Tuning an antibody to a charged face of a Marivita protein

A surface that mixes acidic and basic side chains is awkward to bind. Its polar groups are already well served by water, so an antibody must repay their desolvation with well-placed partners, and a charge that suits one patch may repel the next. The target here, a halobacterial output domain-containing protein from Marivita, presented such a surface across a helix, several strands and nearby loops.

Target sequence: MSECARTPVETSRCVIEAILRDLSDTYTGLDGGGIASITQDATWKYTVAIAREERLDLITYTVVLHDDGMVEITDRAKSTKSY

Starting antibody Fv: VH: EVQLQQSGAELVKPGASVKLSCTASGFTIKNDIIHWVKQRPEQGLEWIGRIDAKDGDTKYDPKFQGKATITADTSSNTAYLQLSSLTSEDTAVYYCARLGKRNYWGQGTTLTVSS VL: DIVLTQSQKFMSTSVGDRVSVTCKASQNIEKYLAWYQQKPGQSPKALIYSARRRYSGVPDRFTGSGSGTDFTLTISNVQSEDLAEYFCQQDDEYPLTFGGGTKLEIK

Computed backbone of the complex, before any changes:
């Protein structure tokens, strides 16, 4: 059993780390306020709000934990709200 | 070996409906998202929509709303694309695909709509 | 919808050459661009995801670059087997969209 599957908290940590890694590779600028919120919408679905200068990006991630312990982002849906 | 195996070629008349299948082997679709893509020589590749097989959630390109219905049956490890009210514009090759970091495409199903 | 424009529909090159295929997005799509290869009669094969990352099994001579709106697939040391159509695809926002394609011919 992988470390990510040992407990529900360990699973959550691995999932959130995968999401943060994706965001860190994407949102590299100095503008905006960064992550405004992370909400678990359902098992394996998380919505992240990213503050930008004139808008809020809402990114809903669907993830899977594979048997080998890998966390994969299987769906990513972005929407944008103007302030 | 991971595969997405699609149903065979279809020849159908205008006005009919058709249901294309896409069966996964080497992985289970119940935790996956299956996409459908249409290809025509003059129009290139067009994304139709996708289904999250876990909860049946779908998203479609607005152009295909009302034309396409995507479903999944996790017990048979199969996703389906149903196309209704067929016209000659629906003549195309249709692919199913998994588009994540583990990227797999089916072999394609040729649909011909002819009178 | 995000429009992806590949301005060159057709390119001709020789074995051993270096060729670059371009893709321009109608809005900032960050890194969320993939490149595909499709040979005649075959399904698309993924080469690059997240603008720069190669899929497993893809030769090192395929390199993706760019971010934002301007993206490039570079094929170094072109081989005869690279005869194919190449197209970009964005997965920043639904609906997902594809570029119109660039056909690479090896003379």

All structures and binding effects were computed, and none was checked by experiment. Antibody residues carry HC (heavy chain) or LC (light chain) and are numbered sequentially along each chain; unlabelled residues belong to the target. Each design was built from and compared with the best so far, the incumbent.

The first design was HC N31H + D52M. HC Asn31 grazed Val64 and Thr74, while HC Asp52 formed a salt bridge with Lys45. It ranked far worse. No reliable binding pose emerged, perhaps because methionine could not replace the charge pair.

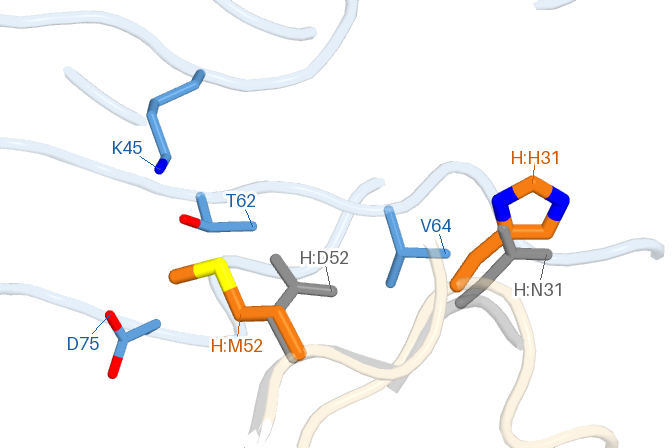
HC N31H + D52M near Lys45, Val64 and Asp75, with old side chains gray, new ones orange and target residues blue. These views use one predicted model apiece and draw its polar contacts as dashes; the text follows the consensus of the predictions, so the two can differ.

HC I33H + D55Y changed an isoleucine resting on Thr74 and Asp75 and another aspartate paired with Lys45. Predicted affinity fell sharply. The pose was again uncertain; either the polar ring at HC 33 or the lost acid could have been responsible.

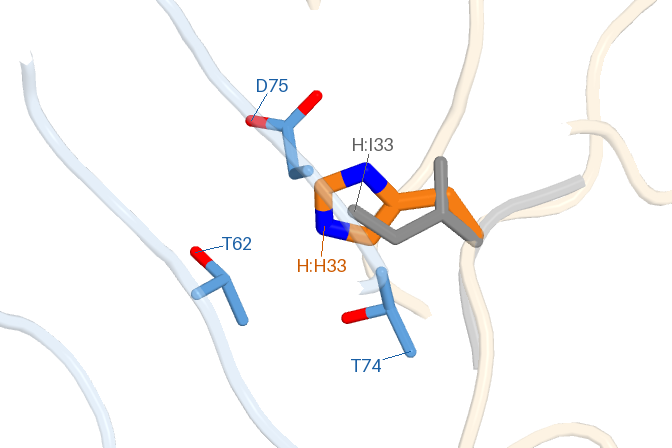
HC I33H, overlaid on the earlier pose, beside Thr62, Thr74 and Asp75.

In HC K59R + LC D92Y, the original lysine only brushed Ala77, whereas the aspartate bridged to Arg76 and Lys78. The pair was predicted to destabilize the complex greatly. Without a dependable pose, removing an acid from between basic residues was the likelier explanation.

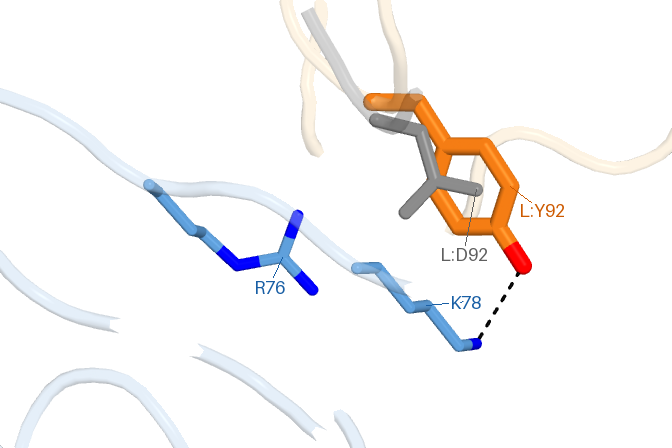
LC D92Y beside Arg76 and Lys78.

HC N31D + G100L altered peripheral contacts, the asparagine's with Val64 and Thr74 and the glycine's with Glu72. Predicted affinity rose, making this the incumbent. HC Asp31 packed on Val64, and HC Leu100 lay against Thr74 and Asp75, plausibly filling space that glycine had left empty. HC Arg102 also took over the Glu72 salt bridge from HC Arg98.

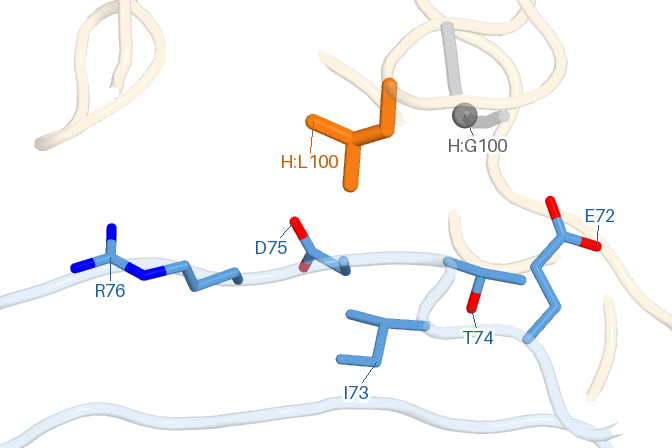
HC G100L along the strand from Glu72 to Arg76.

Next came LC K31E + E93D. The lysine had paired with Asp22 and Asp25 on the helix, and the glutamate had leaned on Lys78. The design ranked much worse. No pose could be trusted, but an acid facing those aspartates would be expected to repel them.

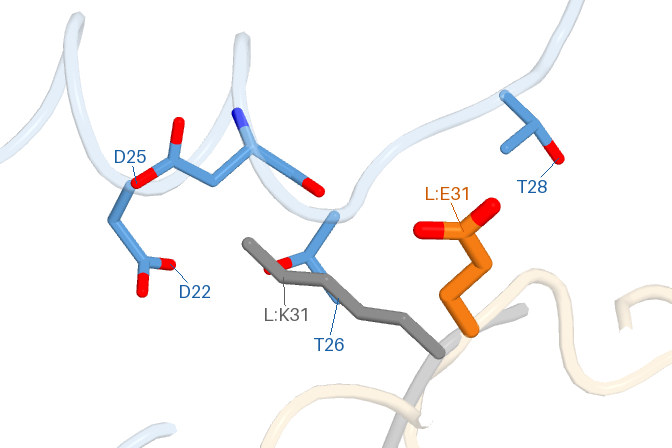
LC K31E near Asp22, Asp25 and Thr26.

LC D92N + E93L replaced the acid bridging Arg76 and Lys78 and its neighbor against Lys78. Predicted affinity was far lower. LC Leu93 kept the packing, but LC Asn92 hardly reached Lys78. Although LC Asp91 picked up Arg76, the basic patch probably missed the lost negative charge.

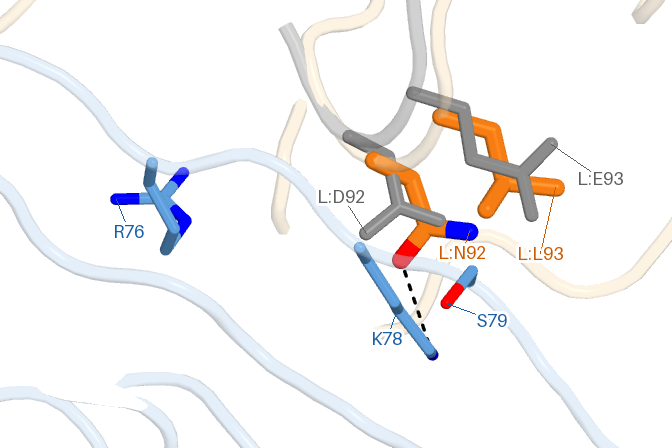
LC D92N + E93L beside Arg76 and Lys78.

HC D31E + D32E lengthened an aspartate packed on Val64 and another skimming Thr74. The ranking was essentially unchanged. HC Glu31 still met Val64 and HC Glu32 made no lasting contact, suggesting that length mattered little at this edge.

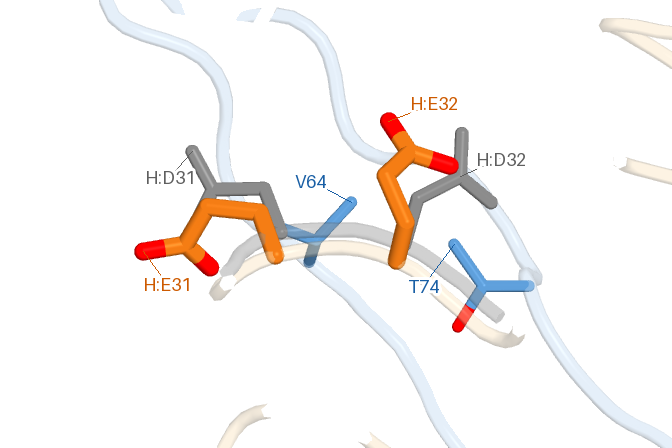
HC D31E + D32E near Val64 and Thr74.

HC I33V + LC L96Y changed the isoleucine on Thr74 and Asp75 and a leucine with no steady target contact. These mutations were predicted to stabilize the complex and were kept. Valine preserved the packing, while tyrosine hydrogen-bonded to the Arg76 backbone, a plausible benefit of its reach and hydroxyl. HC Lys54 also gained Trp44, and HC Asp57 gained Lys45, so the credit could not be assigned.

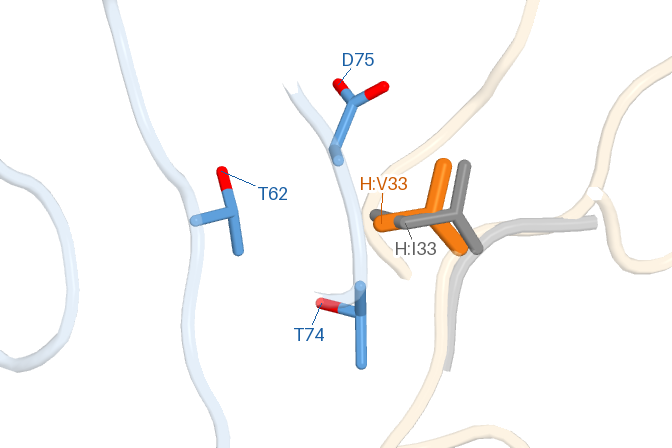
HC I33V beside Thr62, Thr74 and Asp75.

In HC K54G + LC Y32D, the lysine had lain on Trp44, and the tyrosine had packed among Asp22, Thr26 and Arg76, hydrogen-bonding to the helix. Predicted affinity fell. Glycine lost Trp44, and LC Asp32 offered only a salt bridge to Arg76, apparently too little to replace the lost contacts.

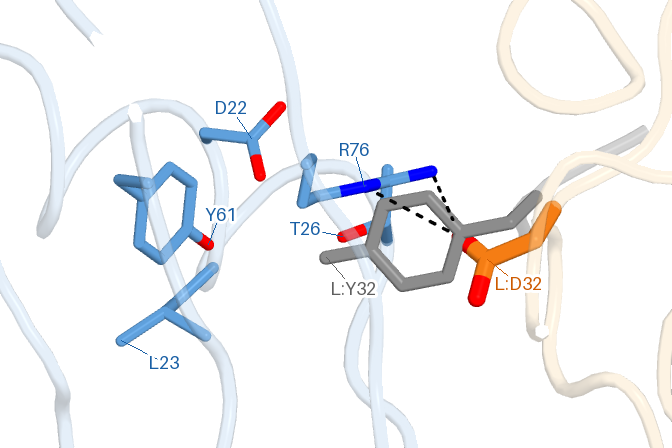
LC Y32D among Asp22, Thr26 and Arg76.

HC R50Y + L100D targeted residues that both met Asp75, the arginine by a salt bridge and the leucine by packing. This ranked far below the incumbent. The pose was unresolved, but removing a positive partner while adding an acid probably left Asp75 in a hostile environment.

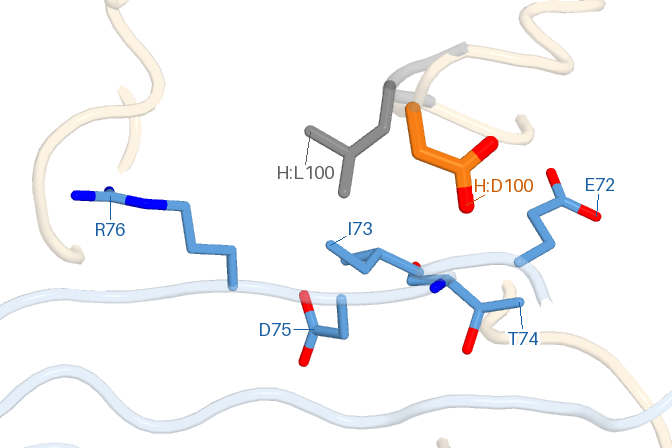
HC L100D, overlaid on the earlier pose, near Glu72, Thr74 and Asp75.

LC Y32L + D92G replaced the tyrosine between the helix and Arg76 and the aspartate serving Arg76 and Lys78. Predicted affinity was lower. Leucine packed on Thr26 and Arg76 without side-chain hydrogen bonds, and glycine kept only a backbone bond to Lys78. Packing and backbone pairing alone seemed insufficient.

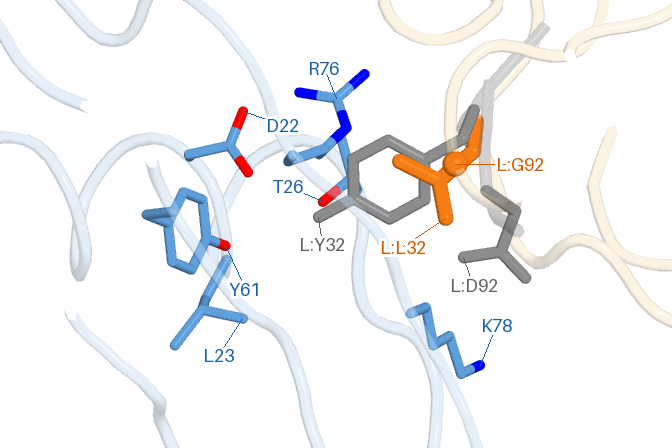
LC Y32L + D92G near Thr26, Arg76 and Lys78.

Before LC R52E + Y94N, the arginine bridged to Asp25, and the tyrosine hydrogen-bonded to Asp75 and packed on Ala77. Predicted affinity held about level. Glutamate had no steady contact and asparagine merely grazed Ala77. The old contacts may have been dispensable, or offset by new ones from LC Glu30 and HC Leu100.

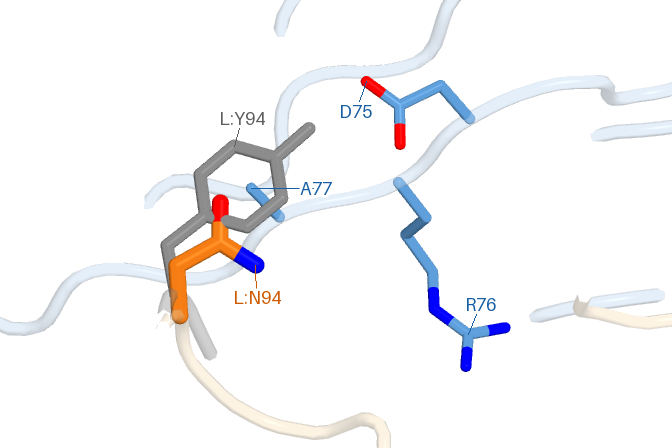
LC Y94N beside Asp75, Arg76 and Ala77.

HC D55Y + LC E93N exchanged acids that paired with Lys45 and packed on Lys78, respectively. A steep drop in predicted affinity followed. Asparagine retained the packing, but tyrosine only skimmed the stretch from Ala42 to Lys45, and HC Arg50 now sat close to Lys45. The acid at HC 55 may have buffered those like charges.

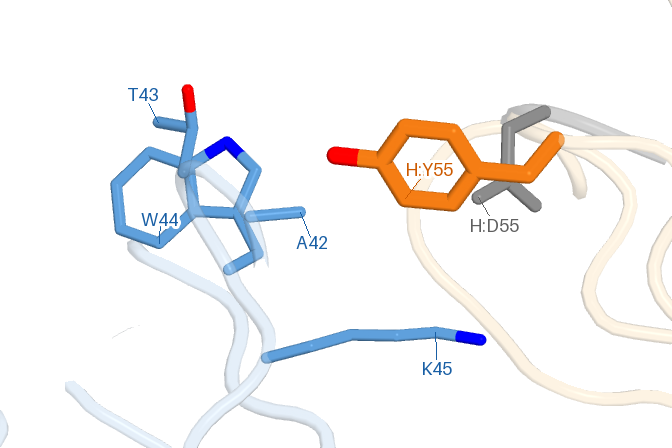
HC D55Y beside Ala42, Thr43, Trp44 and Lys45.

HC R102K + LC Y32E changed an arginine engaging His66 and Glu72, along with the tyrosine against Asp22, Thr26 and Arg76. The design ranked worse. Lysine held Glu72 but lost the hydrogen bond to His66. Glutamate bridged to Arg76 yet lay near Asp22, so repulsion may have undercut that attraction.

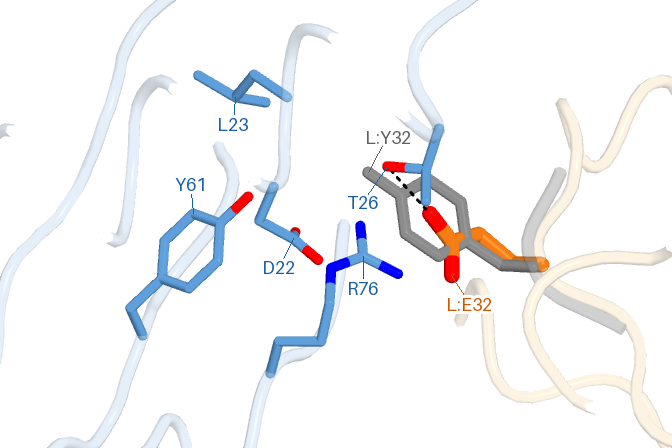
LC Y32E among Asp22, Thr26 and Arg76.

HC R50T + LC K31T substituted the arginine paired with Asp75 and the lysine paired with Asp22 and Asp25. The combination was predicted to destabilize the complex severely. HC Thr50 scarcely reached Asp75, and LC Thr31 hydrogen-bonded to Thr26 instead. Losing positive charge at both acidic patches probably accounted for it.

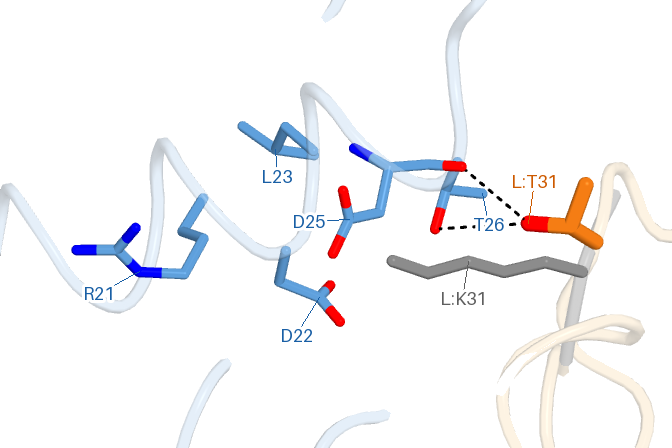
LC K31T beside Asp22, Asp25 and Thr26.

HC D32A + LC K31R altered the aspartate skimming Thr74 and the same helix-binding lysine. Predicted affinity rose, and this became the incumbent. Alanine made no steady contact. Arginine gave up the lysine's salt bridges, instead hydrogen-bonding to the Asp25 and Thr26 backbone and packing on Thr26 and Thr28. LC Glu30 also settled against Tyr27, so a closer fit around the helix end may have helped.

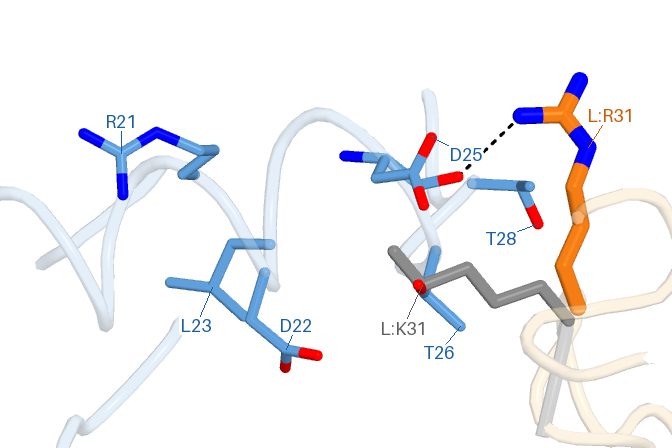
LC K31R near Asp25, Thr26 and Thr28.

LC E30L + Y32H came next. The glutamate had hydrogen-bonded to Thr28 and Gly29 and bridged to Arg52, Arg55 and Lys78; the tyrosine had packed on Thr26, Tyr27 and Arg76. Predicted affinity declined. Leucine only packed on Tyr27 and Lys78, and histidine lost Tyr27. The vanished polar network likely outweighed relief from a like-charge approach to Asp57.

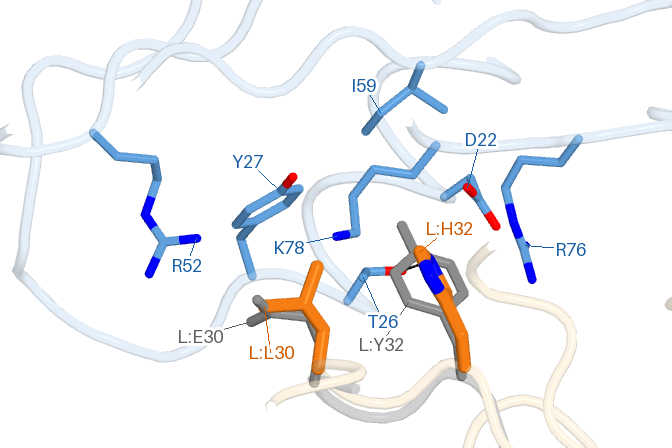
LC E30L + Y32H near Thr26, Tyr27, Arg52, Arg76 and Lys78.

LC R31N + Y96R replaced the arginine at the helix end and the tyrosine bonded to the Arg76 backbone. It ranked about even, leaving the incumbent in place. Asparagine kept only packing on Thr26, while LC Arg96 preserved the backbone bond and added a salt bridge to Asp75. Gain and loss may have cancelled.

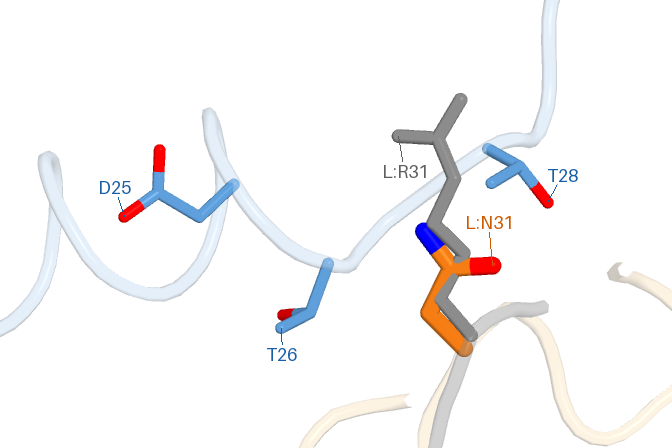
LC R31N beside Asp25, Thr26 and Thr28.

The best design carried HC N31D + D32A + I33V + G100L and LC K31R + L96Y. It ranked far better than the start, with a confidently modelled interface.

Final sequence: VH: EVQLQQSGAELVKPGASVKLSCTASGFTIKDAVIHWVKQRPEQGLEWIGRIDAKDGDTKYDPKFQGKATITADTSSNTAYLQLSSLTSEDTAVYYCARLLKRNYWGQGTTLTVSS VL: DIVLTQSQKFMSTSVGDRVSVTCKASQNIERYLAWYQQKPGQSPKALIYSARRRYSGVPDRFTGSGSGTDFTLTISNVQSEDLAEYFCQQDDEYPYTFGGGTKLEIK

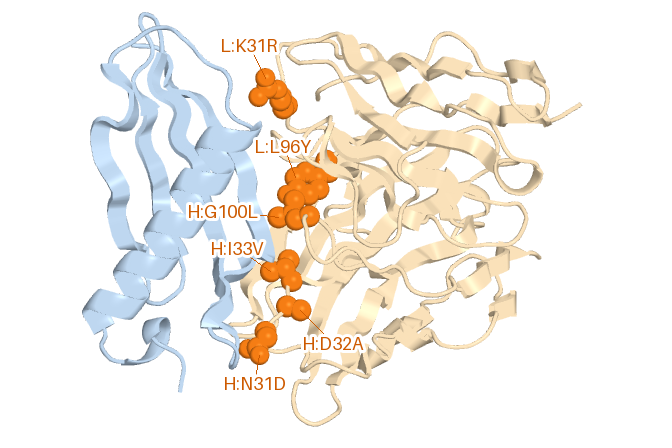
The final complex, with the target pale blue, the antibody pale orange and mutated side chains as orange spheres.

The predictions favored matching charge patch by patch, though paired mutations left individual contributions uncertain. Lys45 called for acids at HC 52 and 55, joined by HC Asp57. Asp75 favored HC Arg50, and Glu72 was met by HC Arg98 and HC Arg102. The basic patch around Arg52, Arg76 and Lys78 favored LC Glu30 and LC Asp92; every design changing LC Glu93 also fared badly.

Between these anchors, the models preferred aliphatic packing on the Ile73 to Asp75 strand from HC Val33 and HC Leu100, and a long hydrogen-bond donor at LC 96 for the Arg76 backbone. Tyrosine at LC 32 outranked every design that replaced it, and arginine suited LC 31, although asparagine was tolerated alongside LC Arg96. HC 31 and 32 and LC 52 and 94 appeared more forgiving. The predictions argued against neutralizing the charged anchors, or placing acids at LC 31, LC 32 or HC 100, where the target's own aspartates lay close by.